# Reading a nanobody interface on holo-ACP synthase

The target is a holo-[acyl-carrier-protein] synthase, or possibly one domain of it, from an unclassified member of Candidatus Melainabacteria. The binder is a nanobody of 121 residues.

Target sequence: MIENFFIGTDIECIKRFETIKPDDKFSEKVYTNIELEYCFKKQYPAQHLAVRFAAKEAIIKALSASGVLQVNYTDIEIRNDKNNIPTAKVNTNIMKSYKIKISLSHCEDKAIAFVLLEKVE

Starting nanobody: QVQLVESGGGLVQAGGSLRLSCAASGFTFSDDYNRWYRQAPGKEREWVAAIFFTDDLTYYADSVKGRFTISRDNAKNTVYLQMNSLKPEDTAVYYCNVRDTAGLSGNLHYWGQGTQVTVSA

Here is the predicted structure of the unmutated complex.
Amino acid sequence: MIENFFIGTDIECIKRFETIKPDDKFSEKVYTNIELEYCFKKQYPAQHLAVRFAAKEAIIKALSASGVLQVNYTDIEIRNDKNNIPTAKVNTNIMKSYKIKISLSHCEDKAIAFVLLEKVE
Amino acid sequence: QVQLVESGGGLVQAGGSLRLSCAASGFTFSDDYNRWYRQAPGKEREWVAAIFFTDDLTYYADSVKGRFTISRDNAKNTVYLQMNSLKPEDTAVYYCNVRDTAGLSGNLHYWGQGTQVTVSA
């Protein structure tokens, strides 16, 4: 039971993301089109960009712990559902044997993500 | 096959206007990130303008802000760049670009062949 669960976490300084623009090489590497549109519609994009990066780092760590390597940032997309609850969508070839839950939070200067990954079958 | 075809370039005097078109075939715009780039002789290709899959979110390089307008007509599968108050420094080959992240299998970029814009003094 416990051996089928893998965790990941990451913390990021929000200030690092204050100069990020939608057209930057970093943005192209890390964020999907849906994520960029969501974040840059916000009054303060940096906290939303930071927490999505933290989520992707946490997911990659959890997948690595389960034996899945070579995951690109754009294999992962963080969305908000109708209740504004963050969810992760991952390339189906990667996730066909897994279930994923994420939790995101931030304060004034830091963003944190936690990921629970369950290997199924 | 995905193809992008630019048109509407030409020779214009300073202060004039042109409208560039980028017609897409082989796919329908959905959550794509549509961009215009330009490249002057001897210079690196530079970003000019971007529009997300909703017409509410557009971005411009500082050098063209207030003079250029990007828009999209989904029924015609076409992205436009309206260029007003043209200056000689706007002389370049203009490229249409589409970034597609919907499949979460890496960044997909599609480029047109470019259309020449020449602005005489």

The site centers on the target's helical residues between S27 and K41 and the intervening loop at Y31 and T32, flanked by P22, T74, R79 and N91. Numbering runs sequentially along each chain and follows no antibody scheme.

All structures here are computed rather than measured, so every effect on binding is a prediction. Each variant is built on the best design so far, the incumbent, and compared with it.

## 1. T54G/L104P

Is T54G/L104P harmful or helpful? The binder's T54, in CDR2, hydrogen-bonds to and rests against target E37. Its L104, in CDR3, lies across target D75, E77 and K89 through N91, with a backbone hydrogen bond to N91.

Very harmful, the prediction says, and no reliable bound arrangement emerges. Glycine removes a hydrogen-bonding hydroxyl and proline constrains the loop, but their effects cannot be separated.

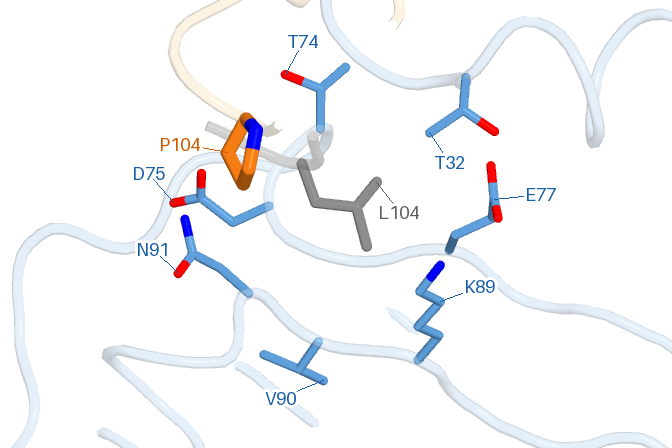
L104P overlaid on the earlier pose near target D75, E77 and K89 through N91, with the old side chain gray, the new one orange and target residues blue. These views use one predicted model apiece and draw its polar contacts as dashes; some don't hold up in repeat predictions, and the text doesn't count them.

## 2. Y59W/L104R

Does Y59W/L104R give the target a stronger partner than the incumbent? In CDR2, Y59 touches target P22 and F40 and hydrogen-bonds to the F40 backbone. L104 still covers the patch around target N91.

No, a weaker one is predicted. Tryptophan keeps the packing but, lacking tyrosine's hydroxyl, loses the hydrogen bond, while arginine only grazes N91. Either could contribute, and a new salt bridge from binder R99 to target E28 does not compensate.

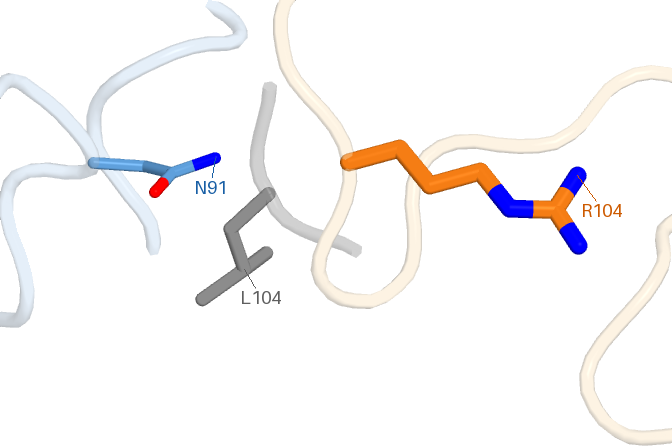
L104R beside target N91, with the old binder overlaid on the new pose.

## 3. Y33L/F53P/L104P/S105G

Is Y33L/F53P/L104P/S105G worth making? Y33 in CDR1 leans on target N33, and F53 in CDR2 skims target E37. In CDR3, L104 covers its patch while S105 brushes target T74, D75 and N91.

Probably, yes: a gain in binding is predicted, and this becomes the incumbent. Binder L33 and P53 both nestle against target N33, while P104 and G105 make only glancing contact. Binder D31 and R99 gain salt bridges to target R79 and E28, and binder T101 gains a hydrogen bond to N33.

A closer fit around N33 may be responsible, though no single substitution can take credit. The broad L104 contact appears dispensable in this setting.

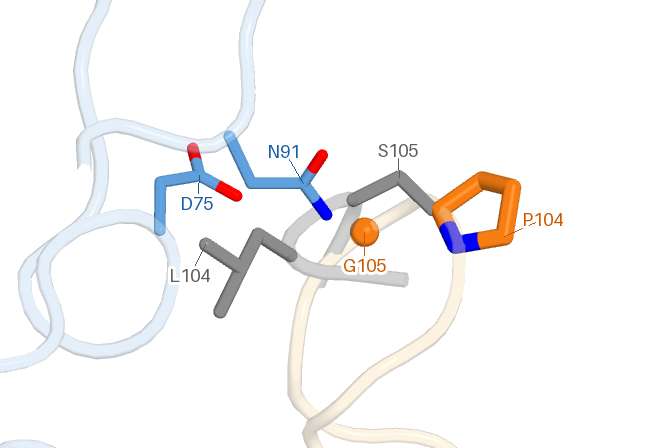
L104P/S105G near target D75 and N91, with the old binder overlaid on the new pose.

## 4. D31L/L33Y/L57K/D100S

Where does D31L/L33Y/L57K/D100S belong: stronger binder, weaker binder or no change? Binder D31 pairs with target R79, touches I34 and bonds through its backbone to N33. L33 rests on target N33, D100 grazes it, and L57 in CDR2 lies against target F40 and K41.

A much weaker binder, as modelled. L31 keeps only the backbone bond, and the R99 salt bridge to target E28 and the added T101 bond to N33 disappear. Y33 and K57 find hydrogen bonds to target D23 and the F40 backbone. Losing the charge pairs plausibly outweighs these additions.

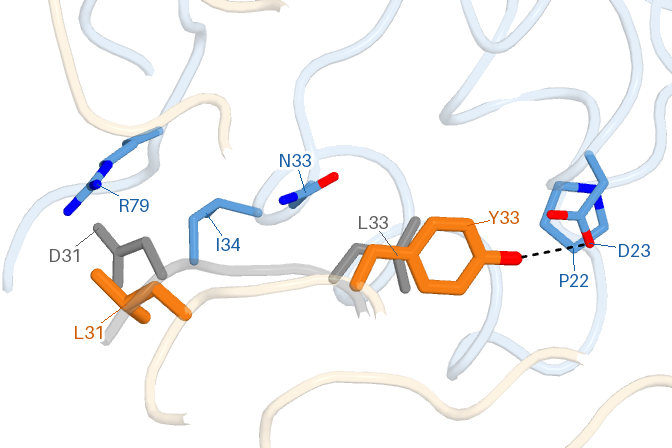
D31L/L33Y with target P22, D23, N33, I34 and R79.

## 5. R99N/D100V/G105A/N107L

Does R99N/D100V/G105A/N107L, all in CDR3, hurt or help? R99 forms a salt bridge with target E28 and hydrogen-bonds to N33 and the E28 and Y31 backbones. N107 bonds to the E28 backbone and touches T74, while D100 and G105 scarcely meet the target.

It is predicted to hurt badly, leaving no dependable pose. R99N is the leading suspect, since asparagine lacks arginine's reach and charge, but it is not tested alone.

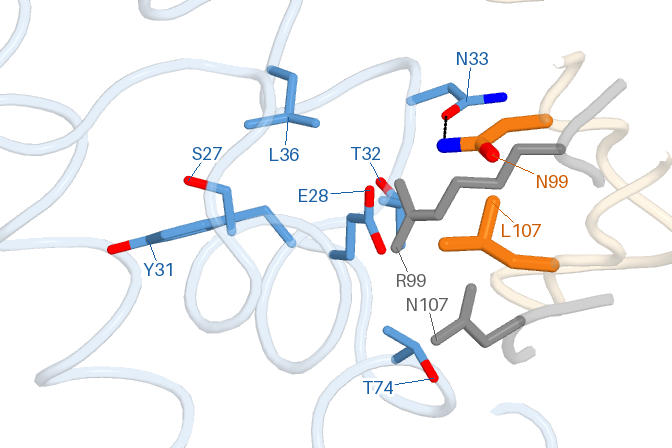
R99N/N107L around target E28, Y31, N33 and T74.

## 6. D32L

Would D32L make a stronger partner for the target? Binder D32, in CDR1, has only faint contact with target N33.

Yes, a stronger one is predicted, and D32L is carried forward. Leucine touches N33 just as lightly, so the contacts do not explain the gain. Shedding a negative charge near an acidic surface, or settling the loop, might help.

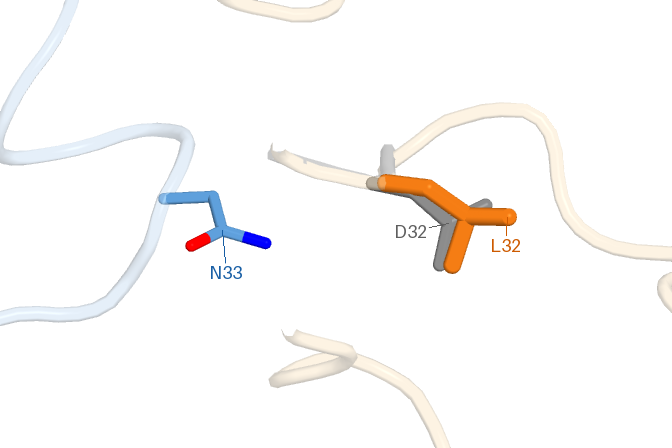
D32L beside target N33.

## 7. A102S

Is there anything to gain from A102S? This CDR3 alanine is just within reach of target N91.

Not for binding; no real change is expected, and alanine stays. Serine is equally peripheral, and its hydroxyl apparently finds no partner.

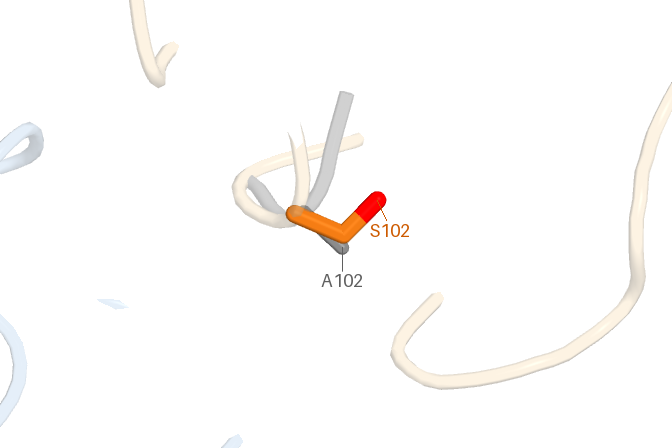
A102S, with no target residue close enough to be drawn.

## 8. L33I/D55K/Y59S/R99K

Is L33I/D55K/Y59S/R99K stronger, weaker or unchanged? Binder L33 touches target N33, Y59 touches target K21 and P22, and R99 ties together target E28, Y31 and N33. D55 in CDR2 pairs with target K41 and makes a backbone bond to E37, whose negative charge lies near its own.

Far weaker in the prediction, with no credible pose. Lysine at 99 keeps the charge but cannot reproduce arginine's spread of hydrogen bonds. That is one possible cause, alongside the other substitutions.

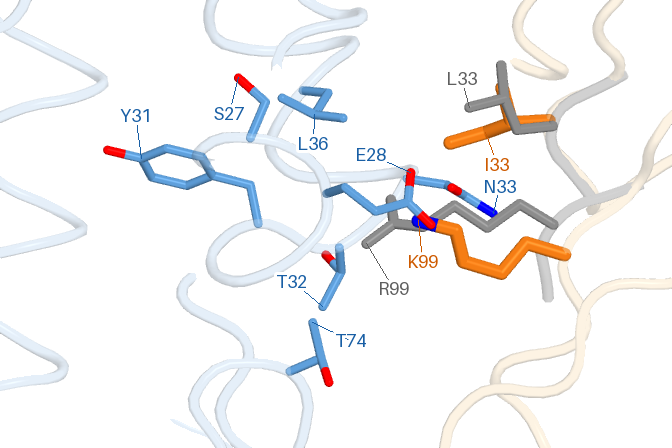
R99K/L33I overlaid on the earlier pose near target E28, Y31 and N33.

## 9. T101F

Is T101F helpful or harmful? T101 in CDR3 sits against target T32 and N33, hydrogen-bonding to N33 and its backbone.

Strongly harmful, by prediction. Phenylalanine keeps T32 and reaches target T74, D75 and E77, but abandons N33. Extra surface against these polar residues seems a poor exchange for a well-placed hydroxyl.

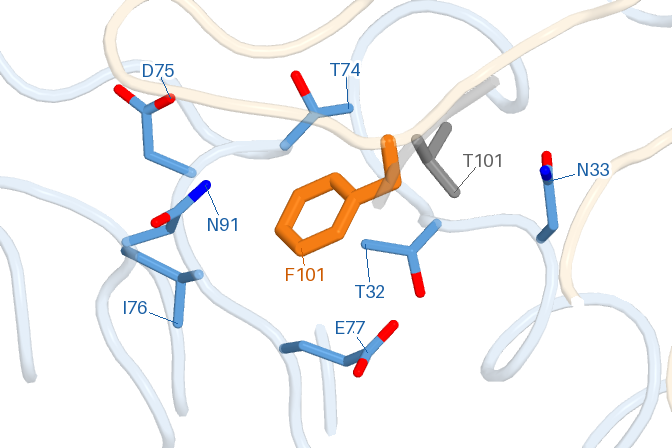
T101F among target T32, N33, T74, D75 and E77.

## 10. L57F

Does the target get a better partner with L57F? Binder L57 lies along target E37, F40 and K41.

No, an equivalent one is expected, so leucine remains. The ring touches the same residues, suggesting that this surface accommodates added bulk without rewarding it.

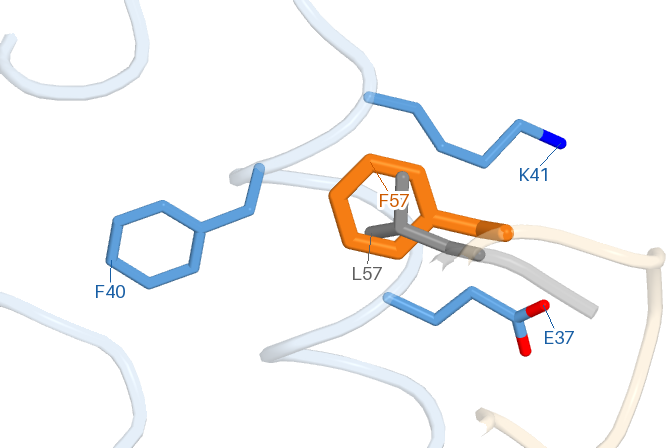
L57F against target E37, F40 and K41.

## 11. D55L

Would D55L be worthwhile? Binder D55 has a salt bridge to target K41 and a backbone bond to the like-charged E37.

Not for binding, which is predicted to hold about level; the incumbent stands. Leucine keeps the backbone bond and lies against both residues. The lost attraction may be offset by relief from repulsion.

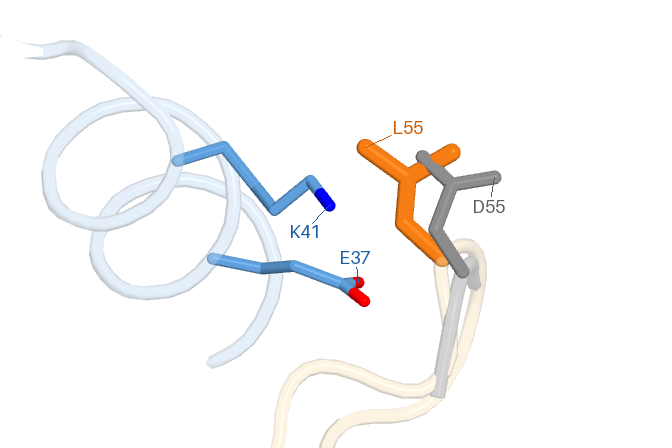
L55 and the D55 it replaces, beside target E37 and K41.

## 12. L33V

Which bin fits L33V: stronger, weaker or no change? Binder L33 presses against target N33.

Weaker, and the predicted drop is large. Valine still touches N33, and binder L57 loses contact with target K41, which hardly explains so great an effect. A shorter side chain that branches next to the backbone may support the surrounding loops less well.

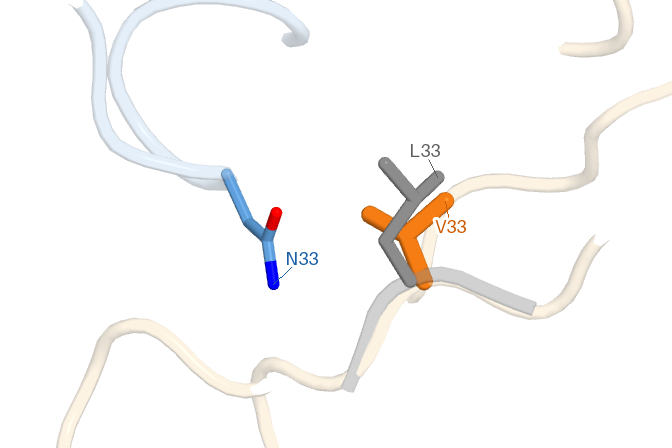
L33V beside target N33.

## 13. D55G/H109N

Does D55G/H109N do harm or good? Binder D55 still sits by target E37 and K41, and H109 in CDR3 hydrogen-bonds to target E28.

Good, apparently: predicted binding improves, making this the incumbent. G55 only skims E37 and N109 has no lasting contact. However, binder P53 now packs against target I34 and E37, and binder T54 against E37, while a few contacts elsewhere lapse. Glycine may let CDR2 settle closer to the helix, though H109N could also contribute.

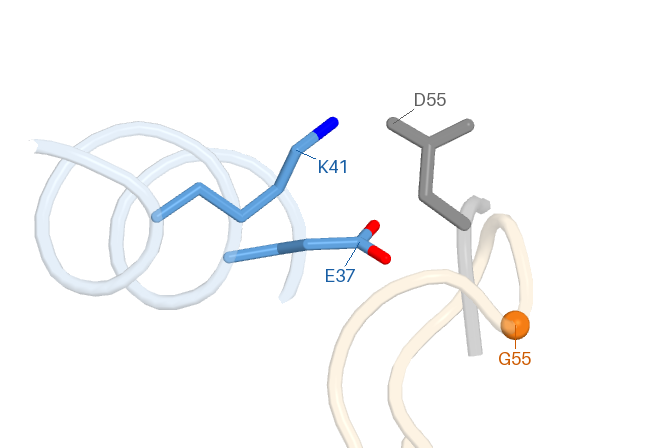
D55G near target E37 and K41.

## 14. T101N

Is T101N a route to a stronger partner? Binder T101 now touches target T32 and bonds to the N33 backbone.

No, a far weaker one is predicted. Asparagine bonds instead to the target's E28 backbone and T74, while binder R99 loses its bonds to the E28 and Y31 backbones and N107 loses its bond to E28. The amide seems to disrupt its neighbors' network, so polarity alone is not enough here.

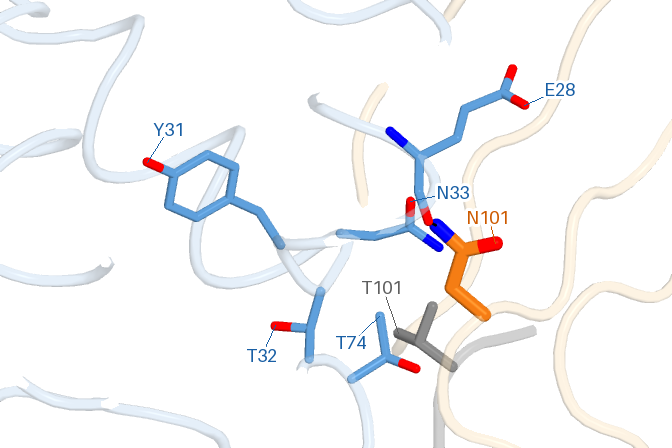
T101N among target E28, Y31, T32, N33 and T74.

## 15. N107A

Is N107A worth a try? Binder N107 bonds to the backbone of target E28 and rests on T74.

Not for binding; little change is expected, and asparagine is retained. Alanine bonds to T74 through its backbone, R99 regains its salt bridge to target E28, and T101 engages N33 more fully. These gains may balance the lost bond.

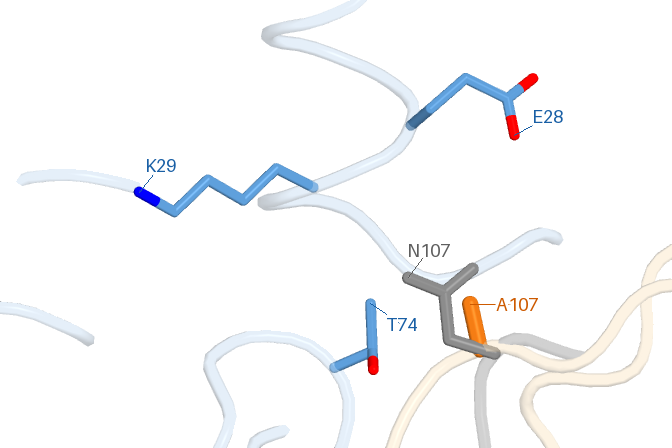
N107A near target E28, K29 and T74.

## What the target asks of a binder

The best design combines Y33L/F53P/L104P/S105G, D32L and D55G/H109N. It is predicted to bind far better than the starting nanobody, with a confidently modelled interface.

Final nanobody: QVQLVESGGGLVQAGGSLRLSCAASGFTFSDLLNRWYRQAPGKEREWVAAIFPTGDLTYYADSVKGRFTISRDNAKNTVYLQMNSLKPEDTAVYYCNVRDTAGPGGNLNYWGQGTQVTVSA

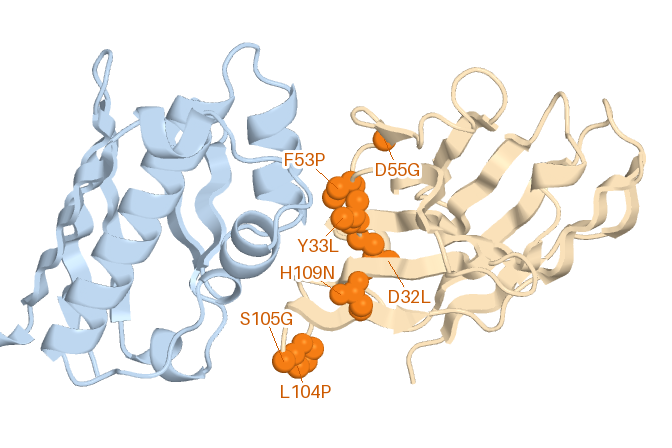
The final complex, with the target pale blue, the binder pale orange and side chains that differ from the start as orange spheres.

The predictions favor a precise polar grip on target E28 through N33. In the binder, threonine at 101 suits this better than a ring or an amide. Arginine at 99 supplies reach and hydrogen bonds, and both variants replacing it fare very poorly, though each has other changes. Binder R35 and D31 provide opposite charges for target E28 and R79.

Around this core, the predictions favor leucine at binder positions 32 and 33, with valine at 33 to be avoided. Along the target's helix, the best design uses F52 and P53 for packing, T54 for hydrogen bonding to E37, a flexible G55, and D56 opposite K41.

Binder positions 57, 102 and 107 tolerate the substitutions tested singly, and a broad contact at 104 appears unnecessary. Above all, the models argue against gaining peripheral contacts at the expense of the hydrogen bonds around target E28, Y31 and N33.